User: The target is a VRR-NUC domain-containing protein from Cytophagales.

Target sequence: MNQYLQELIRLDLEAKRLKCPNVPAFAIKPTKYSDKTANDLTRAIIRCIELYGGYAVRVQTQGQFNEKLGRWTKGTTKTGTADIHGIYNGQHLSIEVKIGRDRQSEAQRRTADQVSRSGGLYFIAKDFESFWQWFHAIDANSPTNTAFQHQPVTQKERRPE

Starting binder: GRRERRLERVFRRLLRLARRRGSLSPVFFRFVVYQMLAALGVSRRNRRIRRAFRRSYRRIRRRGGNVSYEEFERELRRVFRVVRRELRQ

A model of the two together, with the target as the first chain:
Amino acid sequence: MNQYLQELIRLDLEAKRLKCPNVPAFAIKPTKYSDKTANDLTRAIIRCIELYGGYAVRVQTQGQFNEKLGRWTKGTTKTGTADIHGIYNGQHLSIEVKIGRDRQSEAQRRTADQVSRSGGLYFIAKDFESFWQWFHAIDANSPTNTAFQHQPVTQKERRPE
Amino acid sequence: GRRERRLERVFRRLLRLARRRGSLSPVFFRFVVYQMLAALGVSRRNRRIRRAFRRSYRRIRRRGGNVSYEEFERELRRVFRVVRRELRQ
Repeated sequence: MNQYLQELIRLDLEAKRLKCPNVPAFAIKPTKYSDKTANDLTRAIIRCIELYGGYAVRVQTQGQFNEKLGRWTKGTTKTGTADIHGIYNGQHLSIEVKIGRDRQSEAQRRTADQVSRSGGLYFIAKDFESFWQWFHAIDANSPTNTAFQHQPVTQKERRPE
Repeated sequence: GRRERRLERVFRRLLRLARRRGSLSPVFFRFVVYQMLAALGVSRRNRRIRRAFRRSYRRIRRRGGNVSYEEFERELRRVFRVVRRELRQ
């Protein structure tokens, strides 16, 4: 298991234990995470974003047969929509999950451009390691690096030096 | 009281988590503060807490990346004192 998934598991376990301070630590078990399938990688990404205070959801991008309705249902109406949409520190995230040799479609490239021009961040996640590195770089590359993305209009850092 | 003991327990647990790490980054500081607020049911939109966090985050970042446990603890305690004050109101 790679070190980034191990770190996710460790941080998630600590978060769960903090929520239940009266429960013995041994009674709170770690959640397993993996990046071996698209579903597994998606769950790991969403949990990671949530652990760091973000919001993320999976978007159904493929049509599926609905047995209750007896017909196919549309996954989404917008072509090229990313698999995961989220918000982190006020920043929109669009994350496409691509396990294996899948390539970005023309529609996905157009969506990536639209997201970027609108001020959002677009990422193609092929494994958890690449997502982890990208995600943690967001703060390092921000001009202001504000944690809660609530920009005070006049709040200038006053340094006693 | 019961709330104050919970505050101290959450804070001590987060410090223990930080002490066991090999590196203490600004991003990890944000994680720890978020977990503290979530565990205590405190809004991230609170102006005084946001201001305290931004000041501490900036100090940690200016250290050129990772900081010592002592610096991390000092900054987390600054935020914790503001959180504690806000909860008494």

Expert: Every structure and effect on binding described here comes from computation, not experiment.

User: Binder R50 and F53, in helix 3, both rest on target F148, and F53 also meets A147. Can R50->M with F53->W be regarded as beneficial for engaging the target?

Expert: No, the pair is predicted to be inconsequential. The binder shifts, leaving M50 just grazing target N89 and W53 grazing target D139. New contacts elsewhere, including a hydrogen bond from binder R30 to target H136, may offset the lost packing. The starting design remains the parent, on which the next mutations are made.

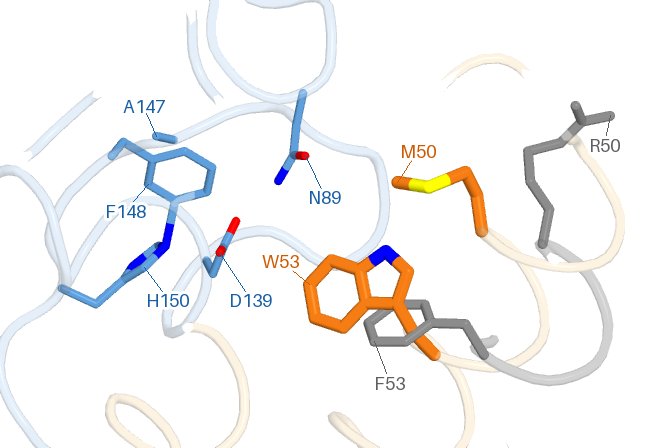
R50->M and F53->W, with old side chains gray, new ones orange, and target residues including N89, D139 and F148 blue. Dashes in these pictures mark polar contacts in a single prediction; the description keeps to bonds found in a majority of the models.

User: In binder helix 2, F31 sits against target L11, L51 and Y52, and Y34 against target L51 and G53. Is the variant with F31->V and Y34->F a stronger binder than the parent?

Expert: No, it is predicted to be far weaker. Of those target partners, V31 keeps only Y52 and F34 only G53, and the pose moves. Valine is probably too small to cover this hydrophobic patch, though the missing tyrosine hydroxyl could also contribute.

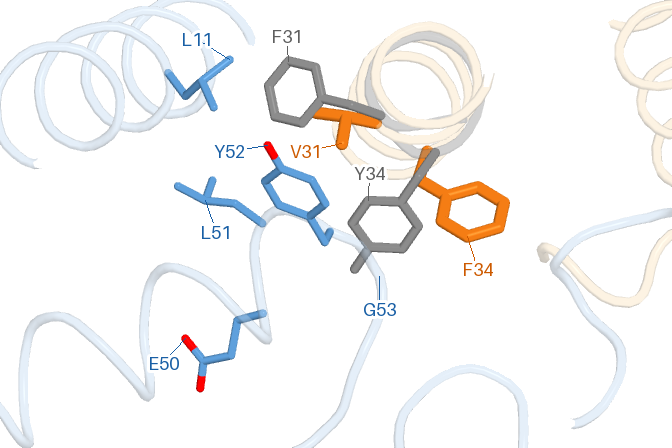
F31->V and Y34->F beside target L11, L51, Y52 and G53.

User: Binder R20, in a loop, and R62, in helix 3, have no lasting target contact. I'm deciding whether to order R20->E with R62->E. Does it bind better or worse than the parent?

Expert: Neither, predicted binding is about the same. The glutamates find no steady partner either, which may be why reversing both charges matters so little.

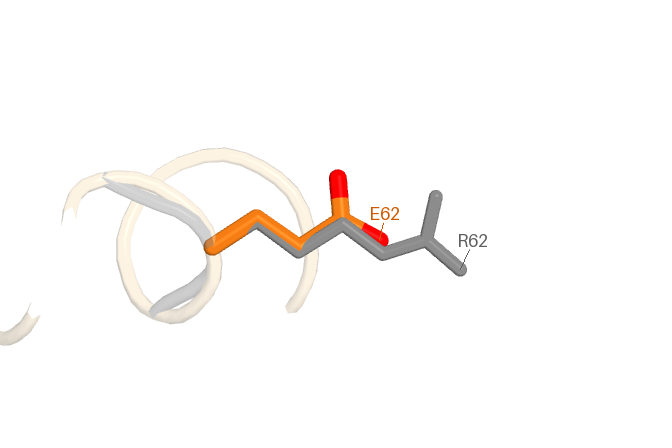
R62->E, with the old binder overlaid on the new pose and no target residue near enough to draw.

User: Would Y34->H alone, replacing the binder ring that lies on target L51 and G53, be a step backward?

Expert: No, the prediction is more like standing still. H34 lies against target Y52 and G53 and hydrogen-bonds to the backbone of E50. A smaller polar ring seems able to stand in for tyrosine here.

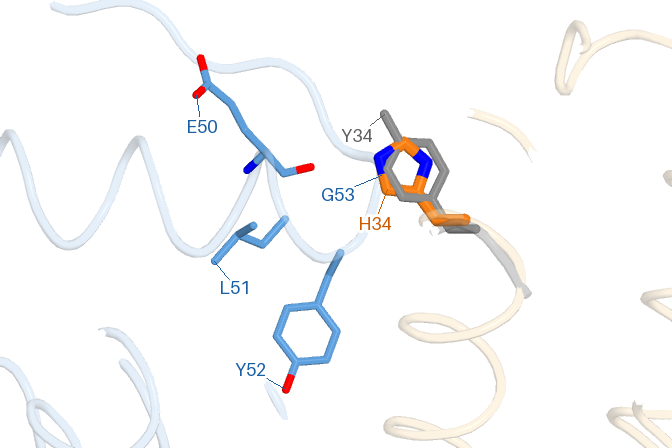
Y34->H beside target E50, L51, Y52 and G53.

User: Binder Q35, in helix 2, touches target A15 and hydrogen-bonds to the backbone of L51. Does the Q35->H variant bind less well than the parent?

Expert: No, it is expected to bind just as well. Although the pose shifts, histidine preserves both interactions, apparently doing the same job as glutamine. The parent is still the starting design.

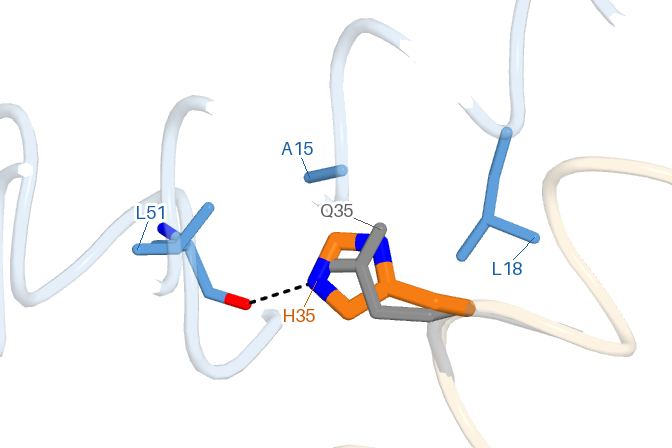
Q35->H near target A15, L18 and L51.

User: What's the likely effect of Q35->L at that same site, together with R61->K in helix 3, where the arginine skims target S142 and N145?

Expert: A gain in binding is predicted, and this variant becomes the parent. In a shifted pose, L35 keeps the contact with target A15 but gives up the hydrogen bond, while K61 hydrogen-bonds to the target backbone at D139 and S142. Leucine may suit the nonpolar surface, and lysine may secure helix 3, but neither mutation can be credited separately.

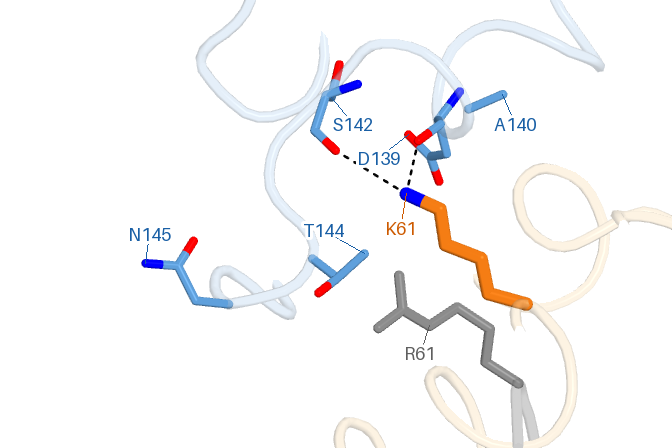
R61->K near target D139, S142 and N145.

User: Binder L17, in helix 1, leans on target L11 and E14 and makes a backbone hydrogen bond with R10. Can L17->K be regarded as beneficial?

Expert: No, it is predicted to be highly detrimental. No reliable pose emerges, so the lysine's contacts are unknown. Placing a charge where leucine meets a nonpolar side chain is plausibly costly.

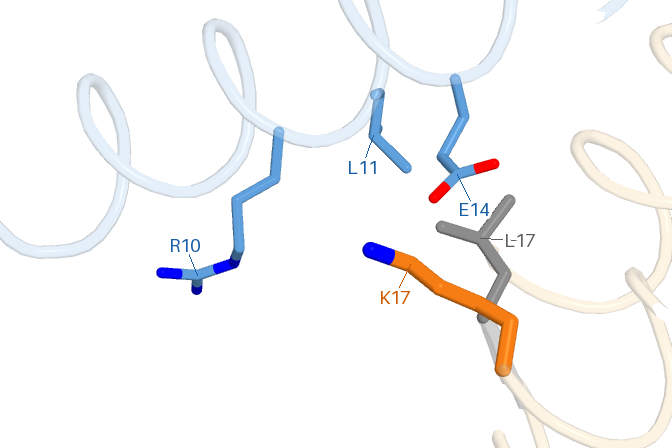
L17->K with target R10, L11 and E14.

User: Binder R30, in helix 2, forms a salt bridge with target D139, hydrogen-bonds to Y88 and the A147 backbone, and touches N89 and F148. Is the R30->Q variant a stronger binder than the parent?

Expert: Yes, it is computed to be stronger, so R30->Q joins Q35->L and R61->K in the parent. Q30 hydrogen-bonds to target Y88 and N89, and binder A38 now reaches target K19. A shorter, neutral amide may fit this polar site with a smaller penalty for shedding water, outweighing the lost salt bridge.

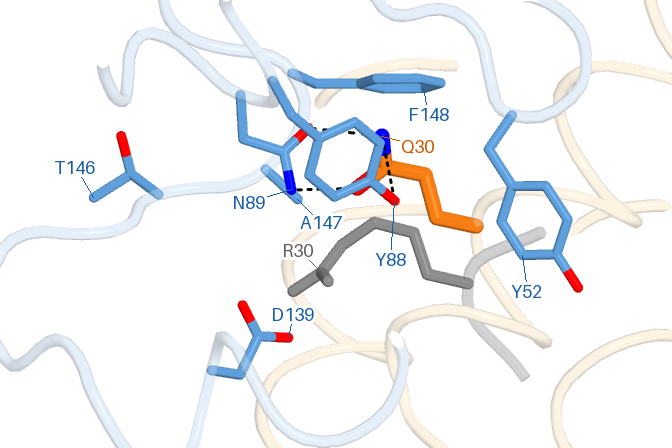
R30->Q among target Y88, N89, D139, A147 and F148.

User: Binder Y34 now rests only on target G53. If I order the Y34->N variant, should I expect better or worse binding than the parent's?

Expert: Worse; predicted binding drops. N34 only brushes target Y52 and G53, and binder A38 loses target K19. Given the earlier tolerance of histidine, this site seems to prefer a flat ring to a short amide.

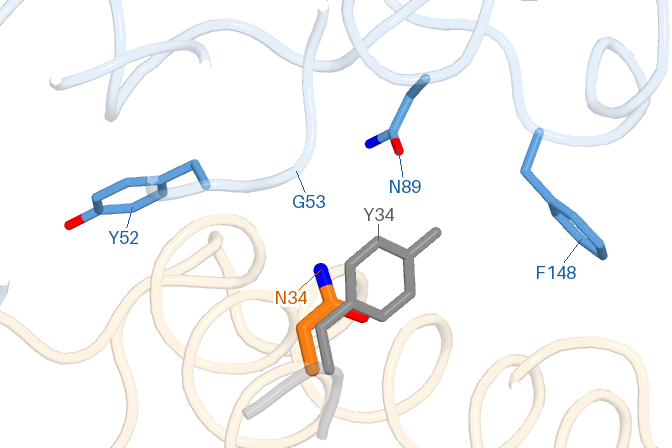
Y34->N near target Y52, G53, N89 and F148.

User: In this parent, binder loop residue R20 lies close to target R10, another positive charge. Would R20->E be a step backward?

Expert: No, modelled binding hardly moves, and the mutation is not kept. E20 does form a salt bridge with target R10, but competition from water may leave such a pair worth little.

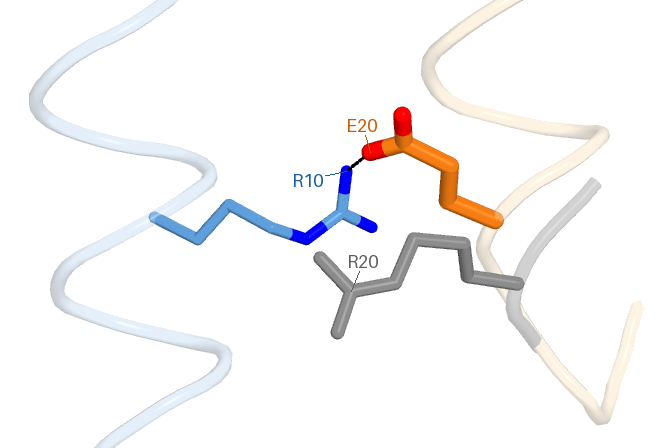
R20->E beside target R10.

User: Binder L17 currently touches target E14 and keeps its backbone hydrogen bond with R10. Does the L17->V variant bind less well than the parent?

Expert: Yes, less well, according to the prediction. V17 retains both interactions, so its own contacts don't explain the drop. Binder A38 loses target K19, and valine's shorter reach and poorer fit to helices may play a part.

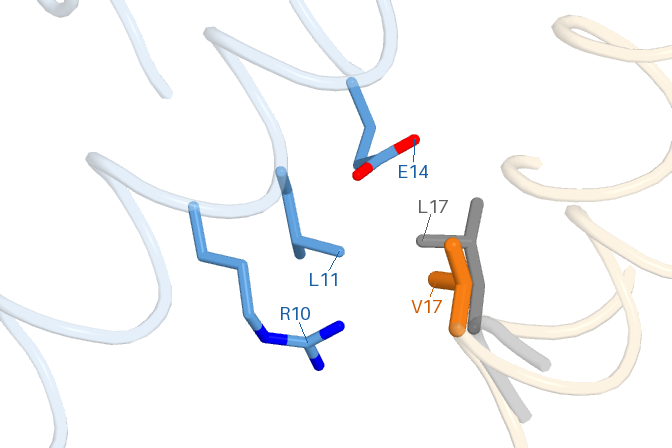
L17->V with target R10, L11 and E14.

User: What's the likely effect of F31->W, where the binder's phenylalanine nestles among target L11, L51 and Y52?

Expert: A large loss in binding is predicted. W31 holds on to target L11 and Y52 but not L51. The binder shifts, and its L17, V27 and F28 each lose a contact, suggesting that the larger ring cannot fit without unseating its neighbours.

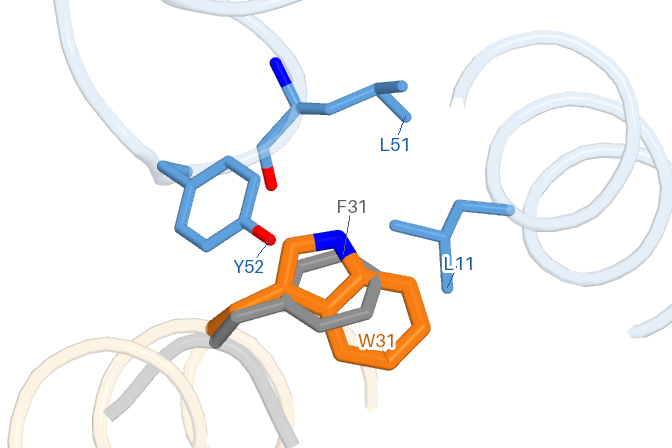
F31->W among target L11, L51 and Y52.

User: Binder A39, in helix 2, sits against target L18. Can A39->F be regarded as good for engaging the target?

Expert: No, it is computed to be very harmful. F39 still meets target L18 but adds no partner, while binder A38 loses target K19. There may be room for only a small side chain between these helices.

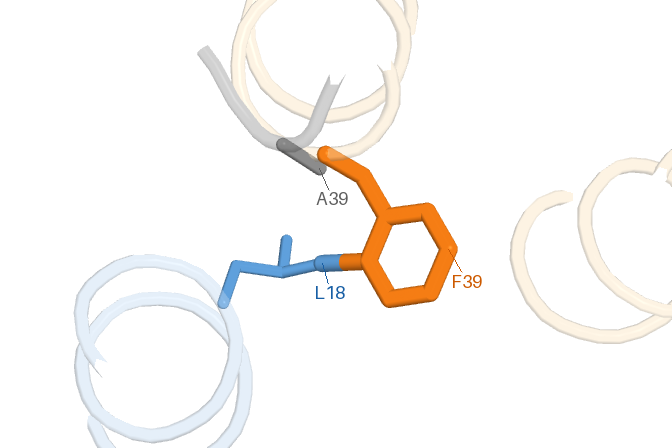
A39->F beside target L18.

User: Take L17->V again, next to target R10 and E14, and add Y69->F in binder helix 4, where the tyrosine has no stable target contact. Is this variant stronger than the parent?

Expert: No, its predicted binding is weaker. V17 keeps the same partners, and F69 acquires none. The result resembles L17->V alone, so the valine probably accounts for the loss.

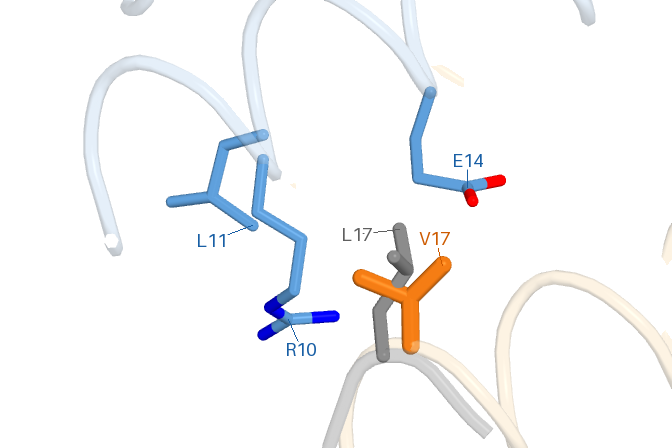
L17->V in the double variant, with target R10, L11 and E14.

User: Binder Y34 rests on target G53, while binder Y57, in helix 3, scarcely reaches target N89. I'm considering ordering Y34->H with Y57->H. Does it bind better or worse than the parent?

Expert: Much worse; expected binding falls sharply. H34 stays on target G53, H57 grazes target D139, and binder A38 loses target K19, modest changes for so large a drop. The earlier tolerance of Y34->H casts suspicion on Y57->H, but that was in a different parent, so the cause is unresolved.

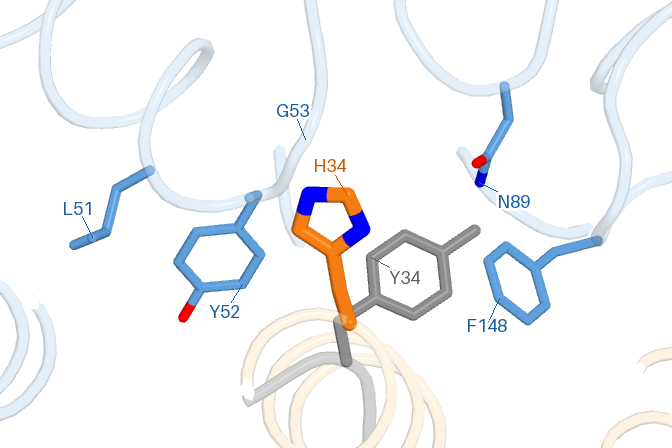
Y34->H near target L51, Y52, G53, N89 and F148.

User: Binder Q30 hydrogen-bonds to target Y88 and N89. Would Q30->I be a step backward?

Expert: Yes, predicted binding worsens greatly, and the binder cannot be placed with any certainty. Isoleucine's side chain cannot make either hydrogen bond. Both arginine and glutamine bond to target Y88, which suggests that this site needs a polar partner.

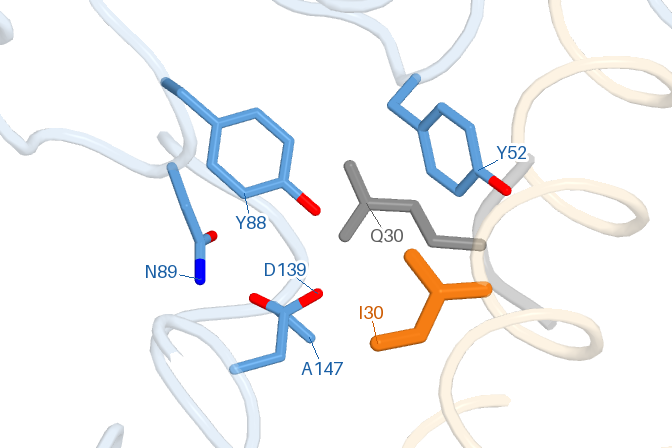
Q30->I with target Y52, Y88, N89, D139 and A147.

User: Which design comes out best, and what does this target want from a binder?

Expert: The best carries R30->Q, Q35->L and R61->K. Its complex is confidently modelled, and it is predicted to bind far better than the starting design.

Final binder: GRRERRLERVFRRLLRLARRRGSLSPVFFQFVVYLMLAALGVSRRNRRIRRAFRRSYRRIKRRGGNVSYEEFERELRRVFRVVRRELRQ

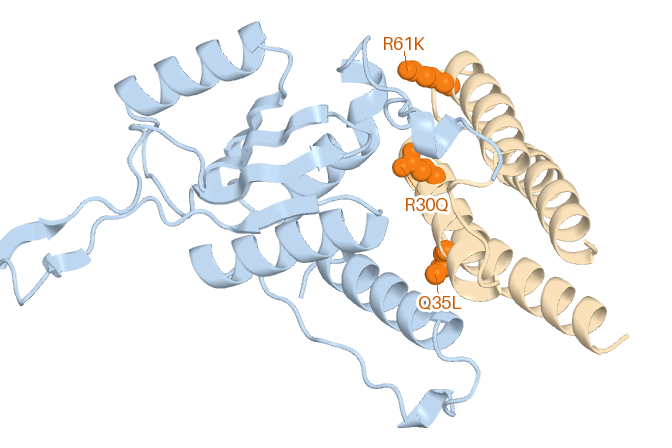
The whole final complex, with the target pale blue, the binder pale orange, and the side chains from R30->Q, Q35->L and R61->K as orange spheres.

The predictions favor an interface centred on binder helix 2. Position 31 suits phenylalanine, sized for target L11, L51 and Y52, and position 30 suits glutamine, hydrogen-bonded to target Y88 and N89. A ring at 34 covers target G53, and a small alanine at 39 accommodates target L18. Leucine at 35, against target A15 and L18, is favored jointly with lysine at 61. In helix 1, leucine at 17 outperforms both valine and lysine.

Binder V27 adds packing on the target's aromatic residues, and binder R13 and R21 form salt bridges with target E14 and E7, though no variant tests these positions.

The predictions argue against extra bulk at binder positions 31 and 39, isoleucine at 30 and asparagine at 34, and against pairing F31->V with Y34->F or Y34->H with Y57->H. They also suggest that fit matters more than charge pairing: adding a salt bridge at binder position 20 changes little, while the favored glutamine at 30 gives one up.